Client: What is the target, and where does the binder sit on it?

Consultant: It is a putative RNase H-like HicB family nuclease from Bacillota, possibly just one domain of it. The binder, a nanobody, sits across a group of strands, their adjoining loops and a neighbouring helix.

Client: The target sequence is: MAIRRFTAAIAREGKWYVARSLEVEVTSQGETLEEALTNLKEALELYFEDEKIPENFQTPIIAPLEVNICNG

The starting nanobody is: QVQLVESGGGLVQAGGSLTLSCVASGRTSSIYAMGWFRQAPGKEREFVAAIIWRSGNTNYADSVKGRFTISRDDAKNTVYLQMNSLKPEETAVYYCAAGRPGGLSYEPEGYNYWGQGTQVTVSS

Predicted complex (target, then binder):
């Protein structure tokens, strides 16, 4: 077994912290940030019991963008 | 394939209690989460409670928090919903659900397997 680094994007949805992996289509939630991350970790670990992770799994790049928004 | 069978529904007076059970069978080792949803006539199926199987972490809809408790018996592949201080507006068909990893446990779309439902009727 090897440790692999995954990237979580976390957002609030009502009372929920929603954590989604950027590397694969896996999401989970919690009422706190720590709970959401713990649940996502468990989901990813179970997901990869049935799937083979590539050895060259690439880490996503996080970049901010400035966008000009025009209201009609 | 996972099969879910609910039991424990029935008629109860307001303020009373019921325990629902849901037994999972089949390929249960792939289950990440189990949950309870309910649907009253003319309404959408609504989240009640969920449990993350390995950690035991639980989440509840605000309307039931403090009155309902979800729990599991790992040896029996069974999830329970203890419902206390029941209100007439909680009359509904209650559904058990089980999901593989990949979705939100408070949304029906996060679940891959569903039971047939058990009726809970709360009279005043």
């Amino acid at each position: 077994m090897a440790i692999r680094r995954f990237t979580a994007a976390i957002a609030r949805e009502g009372k929920w912290y929603v954590a989604r992996s950027l590397e694969v289509e896996v999401t989970s939630q919690g009422e706190t940030l720590e709970e959401a991350l713990t649940n996502l970790k468990e989901a990813l670990e179970l997901y990869f019991e049935d799937e083979k992770i590539p050895e060259n799994f690439q880490t996503p790049i996080i970049a901010p963008l400035e966008v000009n928004i025009c209201n009609g | 394939q996972v099969q879910l069978v609910e039991s424990g529904g029935g008629l109860v007076q307001a303020g009373g209690s019921l325990t629902l059970s849901c037994v999972a069978s089949g390929r249960t080792s792939s289950i990440y989460a189990m949950g309870w949803f309910r649907q009253a006539p003319g309404k959408e199926r609504e989240f009640v409670a969920a449990i993350i199987w390995r950690s035991g972490n639980t989440n509840y809809a605000d309307s039931v928090k403090g009155r309902f408790t979800i729990s599991r018996d790992d040896a029996k592949n069974t999830v329970y919903l203890q419902m206390n201080s029941l209100k007439p507006e909680e009359t509904a068909v209650y559904y058990c659900a089980a999901g593989r990893p990949g979705g939100l446990s408070y949304e029906p779309e996060g679940y891959n397997y569903w039971g047939q439902g058990t009726q809970v009727t709360v009279s005043s």

How should I read your answers?

Consultant: Every structure and binding change is computed, reflecting how a prediction model judges each variant's interface, and none is measured. Numbering runs sequentially along each chain, with no antibody scheme. Each step alters the parent sequence, meaning the best design so far, and is compared with it.

Client: Is P101L, in CDR3, worth synthesizing if I want tighter binding?

Consultant: No, it is predicted to bind worse. The binder's P101 rests against A43, L46 and Y47 on the target's helix, whereas with leucine the model cannot place the binder reliably. Proline may suit this hydrophobic patch because it is compact and also stiffens the loop.

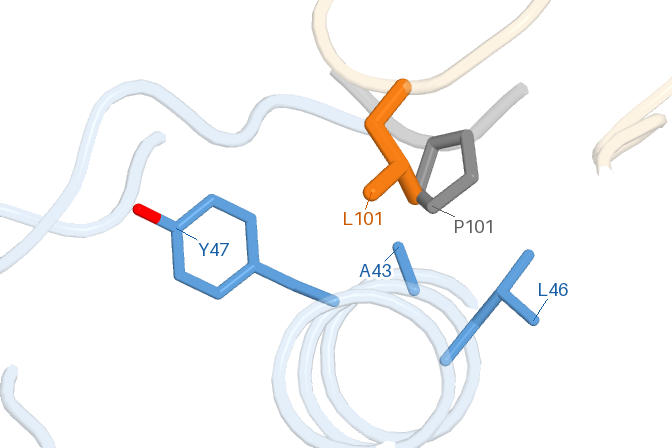
P101L is shown near target A43, L46 and Y47, with the old side chain gray, the new one orange and target residues blue. Here and below, any dashes link polar atoms that lie close in one sampled model; only those that persist from model to model count as bonds in the text.

Client: Is the G102L variant a stronger binder than the parent sequence?

Consultant: No, it is predicted to be weaker. G102 in CDR3 only grazes the target's E25, V26 and T27, and the leucine variant has no dependable pose. There may be little room here, or the loop may need glycine's backbone freedom.

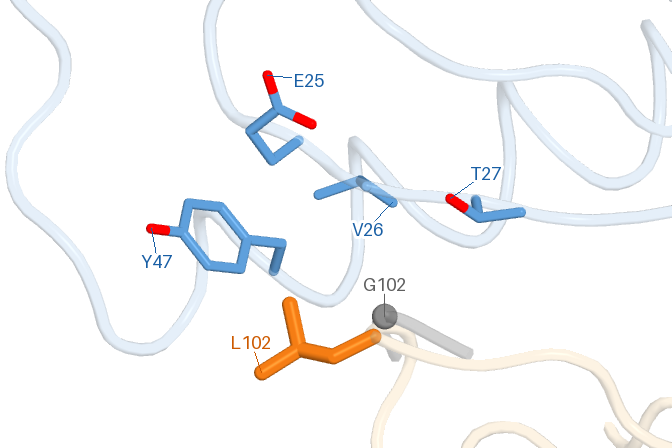
G102L is shown with target E25, V26, T27 and Y47.

Client: Would S105N hurt the binder's grip?

Consultant: No, the model expects it to improve. S105 in CDR3 hydrogen bonds to the target's Q29, through backbone as well as side chain. Asparagine preserves that bonding and also packs against Q29, so the larger polar group plausibly fits more snugly. Meanwhile the binder's N59 switches its hydrogen bond from target Q29 to E31. S105N joins the parent sequence.

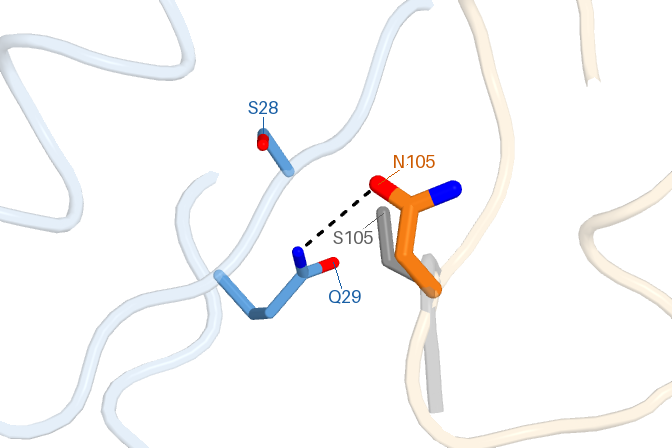
S105N is shown with target S28 and Q29.

Client: Does binding rise after Y32F, G103R and L104F together?

Consultant: No, predicted binding falls sharply. In the parent, Y32 in CDR1 hydrogen bonds to the target's S28 and N39 backbone and lies against E42, A43 and L46. In CDR3, G103 skims target T27, S28 and Q29, while L104 packs against V18 and T27. The variant yields no reliable complex. Extra bulk in CDR3 could crowd the strands, but no single substitution can be blamed.

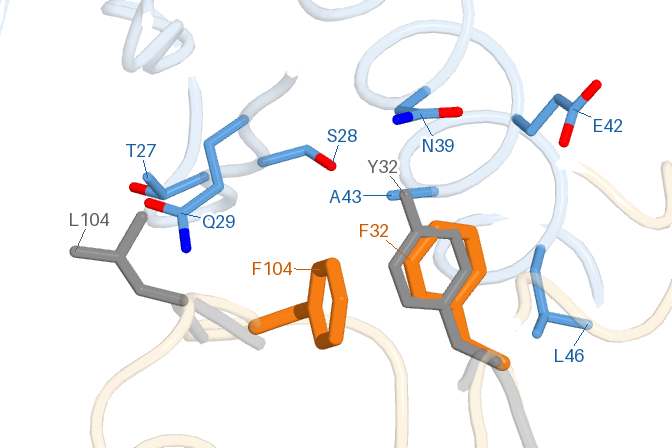
Y32F and L104F are shown with target T27, S28, Q29, N39, E42, A43 and L46.

Client: Briefly, what does Y106I do to binding?

Consultant: It impairs it, according to the prediction. Y106 in CDR3 lies against the target's W16 and Q29 and hydrogen bonds to E13. Isoleucine keeps the packing but has no hydroxyl for E13. The binder's G102 gains a backbone hydrogen bond with target T27, and its N59 moves from target E31 back to Q29, but these shifts apparently do not compensate.

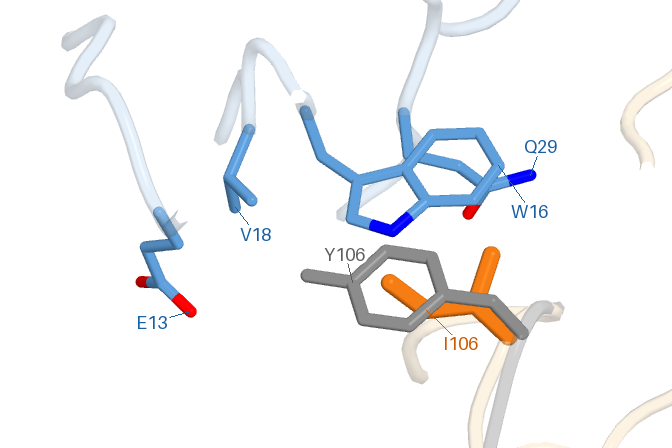
Y106I is shown with target E13, W16, V18 and Q29.

Client: Would G102M be worth making for tighter binding?

Consultant: No, it is expected to bind far worse. Glycine's light touch on target E25, V26 and T27 again gives way to an uncertain pose. Flexible methionine is no better tolerated than branched leucine, which suggests this turn needs a very small residue.

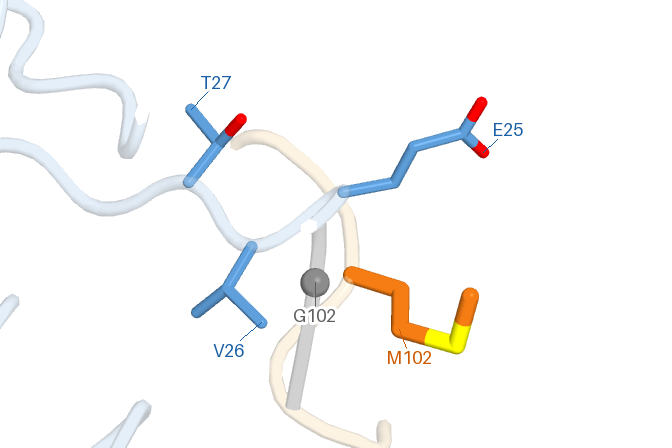
G102M is shown with target E25, V26 and T27.

Client: Does combining Y32M, T58I and N105S give a stronger binder than the parent?

Consultant: No, a weaker one in the model. M32 lies along the target's N39, E42, A43 and L46 but lacks tyrosine's hydrogen bonds. T58 in CDR2 only brushes target E35, and isoleucine makes no lasting contact. S105 gives up the packing on target Q29. The binder's I52 and S55 pick up contacts with target N39, yet the set loses overall, perhaps partly because it undoes S105N.

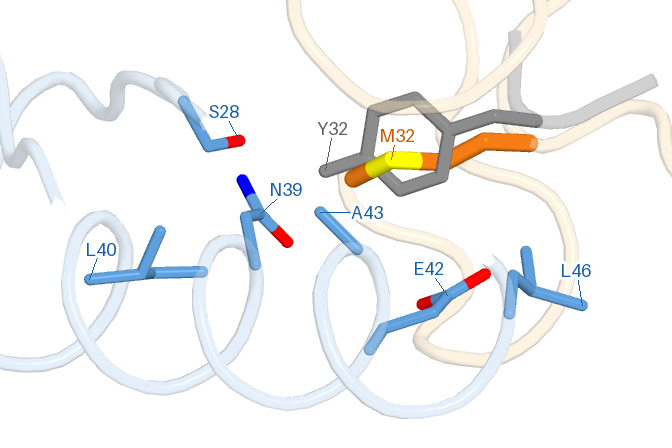
Y32M is shown with target S28, N39, L40, E42, A43 and L46.

Client: Would N57R weaken the hold on the target?

Consultant: No, it is predicted to strengthen it. N57 in CDR2 hydrogen bonds to the target's N39. Arginine retains that bond, packs against T38 and forms a salt bridge with E42, although the binder's S55 loses a backbone hydrogen bond to that glutamate. A long, positive side chain seems well matched to this acidic helix. N57R is carried forward.

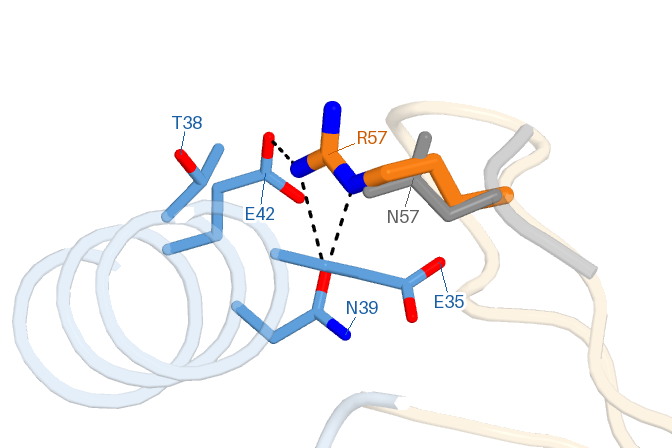
N57R is shown with target E35, T38, N39 and E42.

Client: Does binding go up with I52L?

Consultant: No, it goes down in the prediction. I52 in CDR2 sits at the fringe of the target's Q29, N39 and E42, and leucine packs against N39. The contacts do not explain the loss.

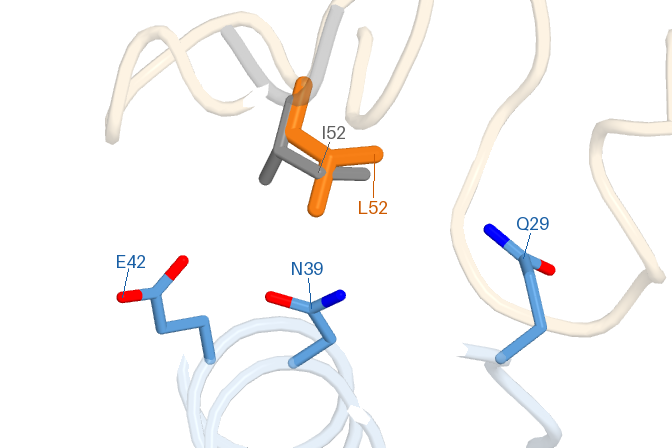
I52L is shown with target Q29, N39 and E42.

Client: In brief, what about R27I, Y32F and N59Y together?

Consultant: They improve predicted binding. In CDR1, I27 gives up arginine's salt bridge with the target's D50. F32 loses tyrosine's hydrogen bonds but covers target N39, E42, A43 and L46. In CDR2, N59 packs on target W16 and hydrogen bonds to E31, whereas Y59 spreads over W16, G30 and E31 and hydrogen bonds to E35 and N39. The binder's S55 also loses its hydrogen bond to target E42.

Tyrosine's reach from strand to helix is a plausible source of the gain, though no variant isolates it. All three substitutions enter the parent sequence.

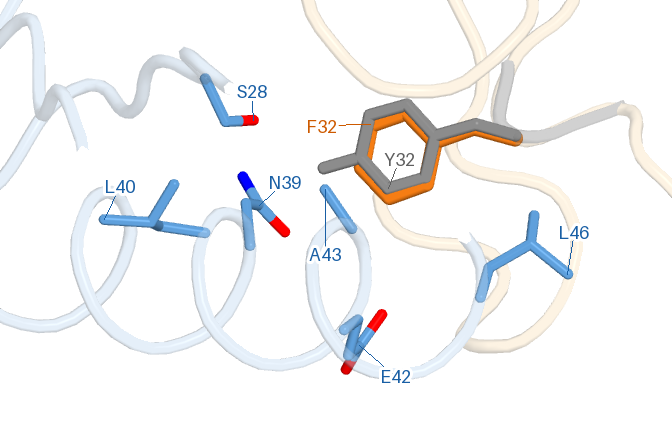
Y32F is shown with target S28, N39, L40, E42, A43 and L46.

Client: Is R54Q worth synthesizing for a tighter binder?

Consultant: Probably not, as predicted binding looks unchanged. R54 in CDR2 forms a salt bridge with the target's E49, and glutamine makes no steady contact. That bridge seems to add little, as is common for charge pairs exposed to water. The parent keeps R54.

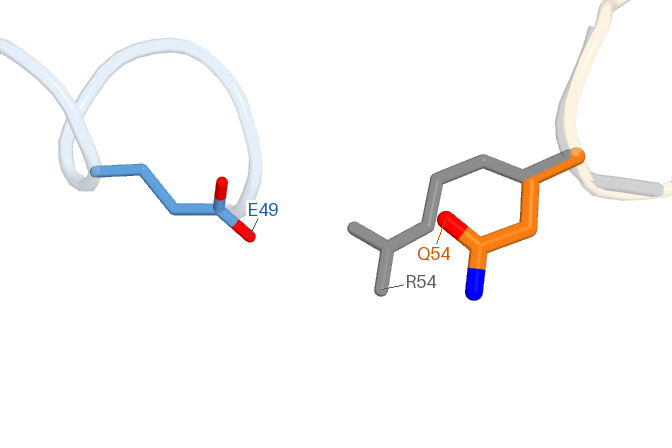
R54Q is shown with target E49.

Client: Does S30D bind more strongly than the parent?

Consultant: No, the two are predicted to be about equivalent. The binder's S30, in CDR1, just reaches the target's L46 and D50, and aspartate only grazes L46. The position is probably too peripheral for the added charge to matter, and serine stays.

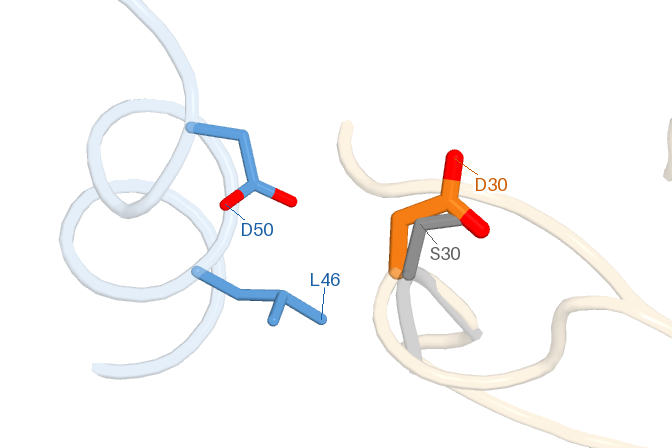
S30D is shown with target L46 and D50.

Client: Would F32R hurt the grip?

Consultant: Yes, the model has it weakening greatly. Arginine recovers the hydrogen bonds that tyrosine made to the target's S28 and N39 backbone, but of phenylalanine's packing on N39, E42, A43 and L46, only A43 remains. The binder's F47 also loses touch with target W16, despite small packing gains elsewhere. Broad coverage of the helix likely matters more than those bonds, and a charge may be costly to bury here.

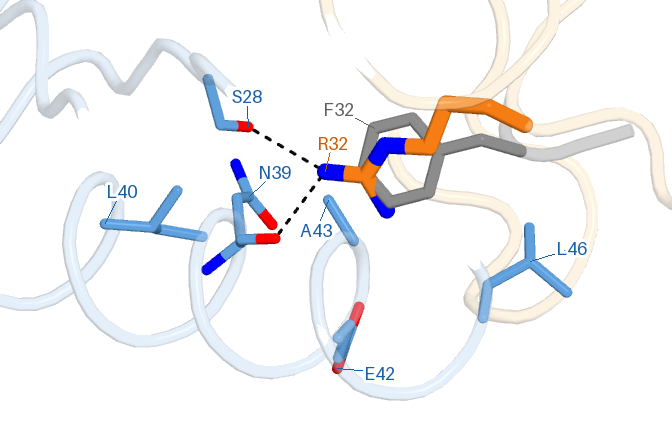
F32R is shown with target S28, N39, L40, E42, A43 and L46.

Client: Does binding rise with R57Y, N105L and Y106S?

Consultant: No, the computed binding drops steeply. Y57 packs on the target's E35 and T38 but loses arginine's links to N39 and E42. L105 keeps the packing and backbone bond to target Q29, without the side-chain bond. S106 still touches target W16 and hydrogen bonds to Q29, but no longer reaches E13. Several polar links vanish together, so their individual costs are unknown.

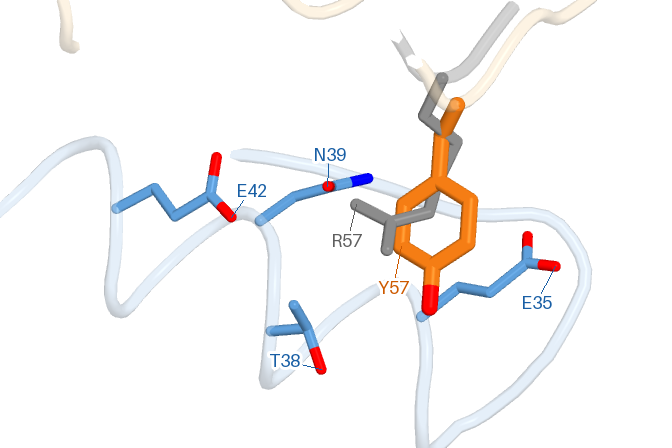
R57Y is shown with target E35, T38, N39 and E42.

Client: Briefly, how do R54K, R57I and Y59W affect binding?

Consultant: They impair it severely in the prediction. K54 loses the bridge to the target's E49, and I57 keeps only packing on E35. W59 covers more of the target than tyrosine and still bonds to E35, but not to N39. The framework's F47 and D62 also stop packing on target W16 and K15, respectively. Since R54Q is neutral, positions 57 and 59 are the likelier causes, though they cannot be separated.

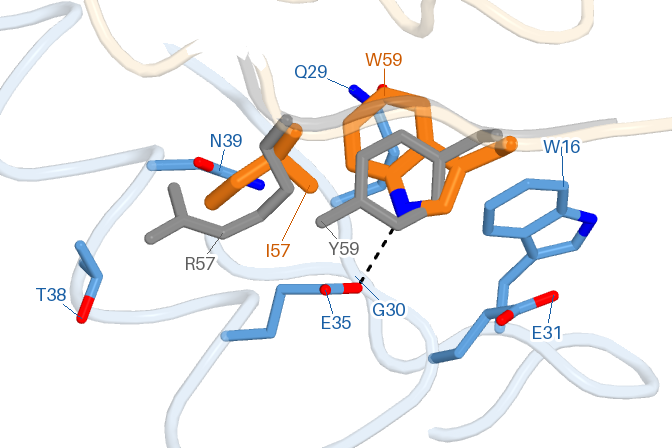
Y59W and R57I are shown with target W16, Q29, G30, E31, E35, T38 and N39.

Client: If tighter binding is the goal, should I make S55N?

Consultant: Probably not, since the model sees about the same binding. S55 in CDR2 hardly meets the target's E42, while asparagine packs against it and hydrogen bonds to it and to N39. However, the binder's R57 loses its salt bridge with E42. The neighbours may be competing for one partner, cancelling the benefit. The parent is unchanged.

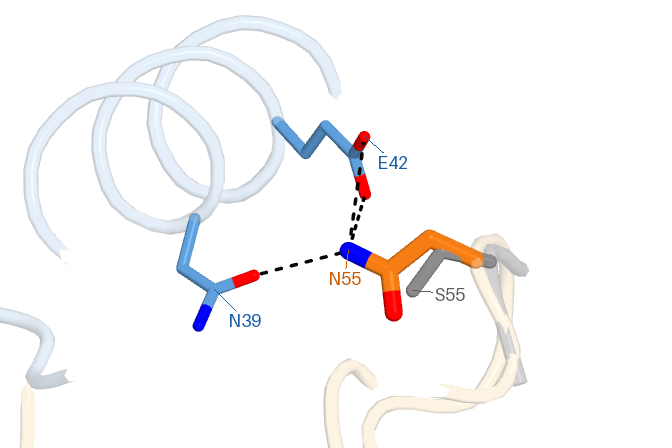
S55N is shown with target N39 and E42.

Client: Is a variant with R54Y, R57L and L104H stronger than the parent?

Consultant: No, it is predicted to be far weaker. It removes the arginines that pair with the target's E49 and E42, and puts a polar ring where leucine meets target V18 and T27. No trustworthy pose emerges, so the new contacts and each substitution's share of the loss are unknown.

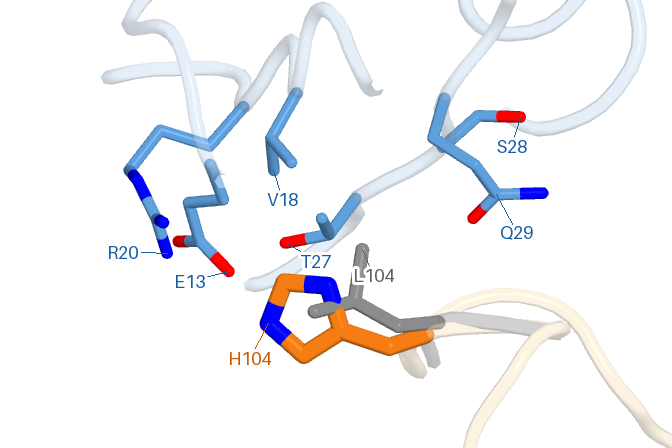
L104H is shown with target E13, V18, R20, T27, S28 and Q29.

Client: Would Y106W loosen the binder's grip?

Consultant: Yes, it is expected to weaken it greatly. Tryptophan keeps the packing on the target's W16 and Q29 and adds V18, but loses the hydrogen bond to E13. The binder's F47 also parts from target W16. Together with Y106I, this suggests the site favors tyrosine's size and hydroxyl over hydrophobic surface alone.

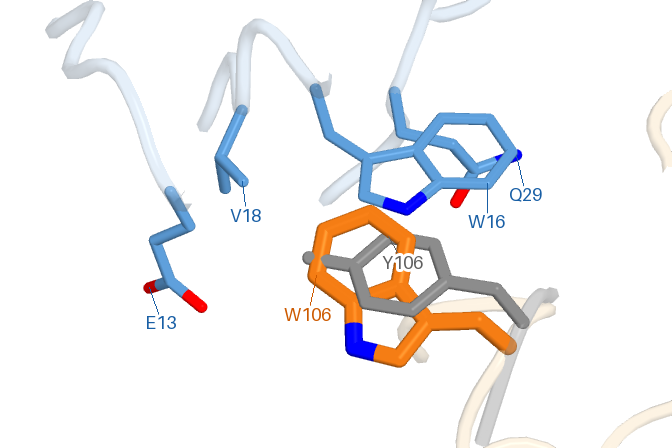
Y106W is shown with target E13, W16, V18 and Q29.

Client: Which design is best overall?

Consultant: The one carrying R27I, Y32F, N57R, N59Y and S105N. It is predicted to bind far better than the start, with moderate confidence in the modelled interface.

Its sequence is: QVQLVESGGGLVQAGGSLTLSCVASGITSSIFAMGWFRQAPGKEREFVAAIIWRSGRTYYADSVKGRFTISRDDAKNTVYLQMNSLKPEETAVYYCAAGRPGGLNYEPEGYNYWGQGTQVTVSS

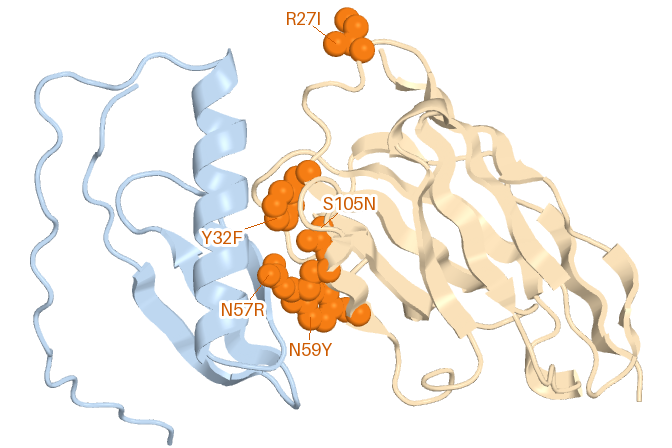
The whole final complex shows the target in pale blue and the binder in pale orange, with side chains that differ from the start as orange spheres.

Client: So what does this target want from a binder?

Consultant: Against the target's helix, the predictions favor an uncharged aromatic ring at binder position 32 and proline at 101, covering the patch around target A43 and L46. Arginine at 57 suits the target's N39 and E42. Tyrosine at 59 spans target W16 to E35 and N39, although it and F32 are supported only as part of a combination.

Along the strands, they favor binder glycine at 102, asparagine at 105 for target Q29, and tyrosine at 106 for target W16 and E13. Binder L104 is best retained, though it is never varied alone. In the framework, F47 packs on target W16, while Y60, D62 and K65 engage target K15 or E31.

The predictions argue against bulk at binder position 102, arginine at 32, leucine at 52 or 101, and replacing the tyrosine at 106. The substitutions tried singly at 30, 54 and 55 make little difference, so an added contact helps mainly when it leaves the neighbouring ones intact.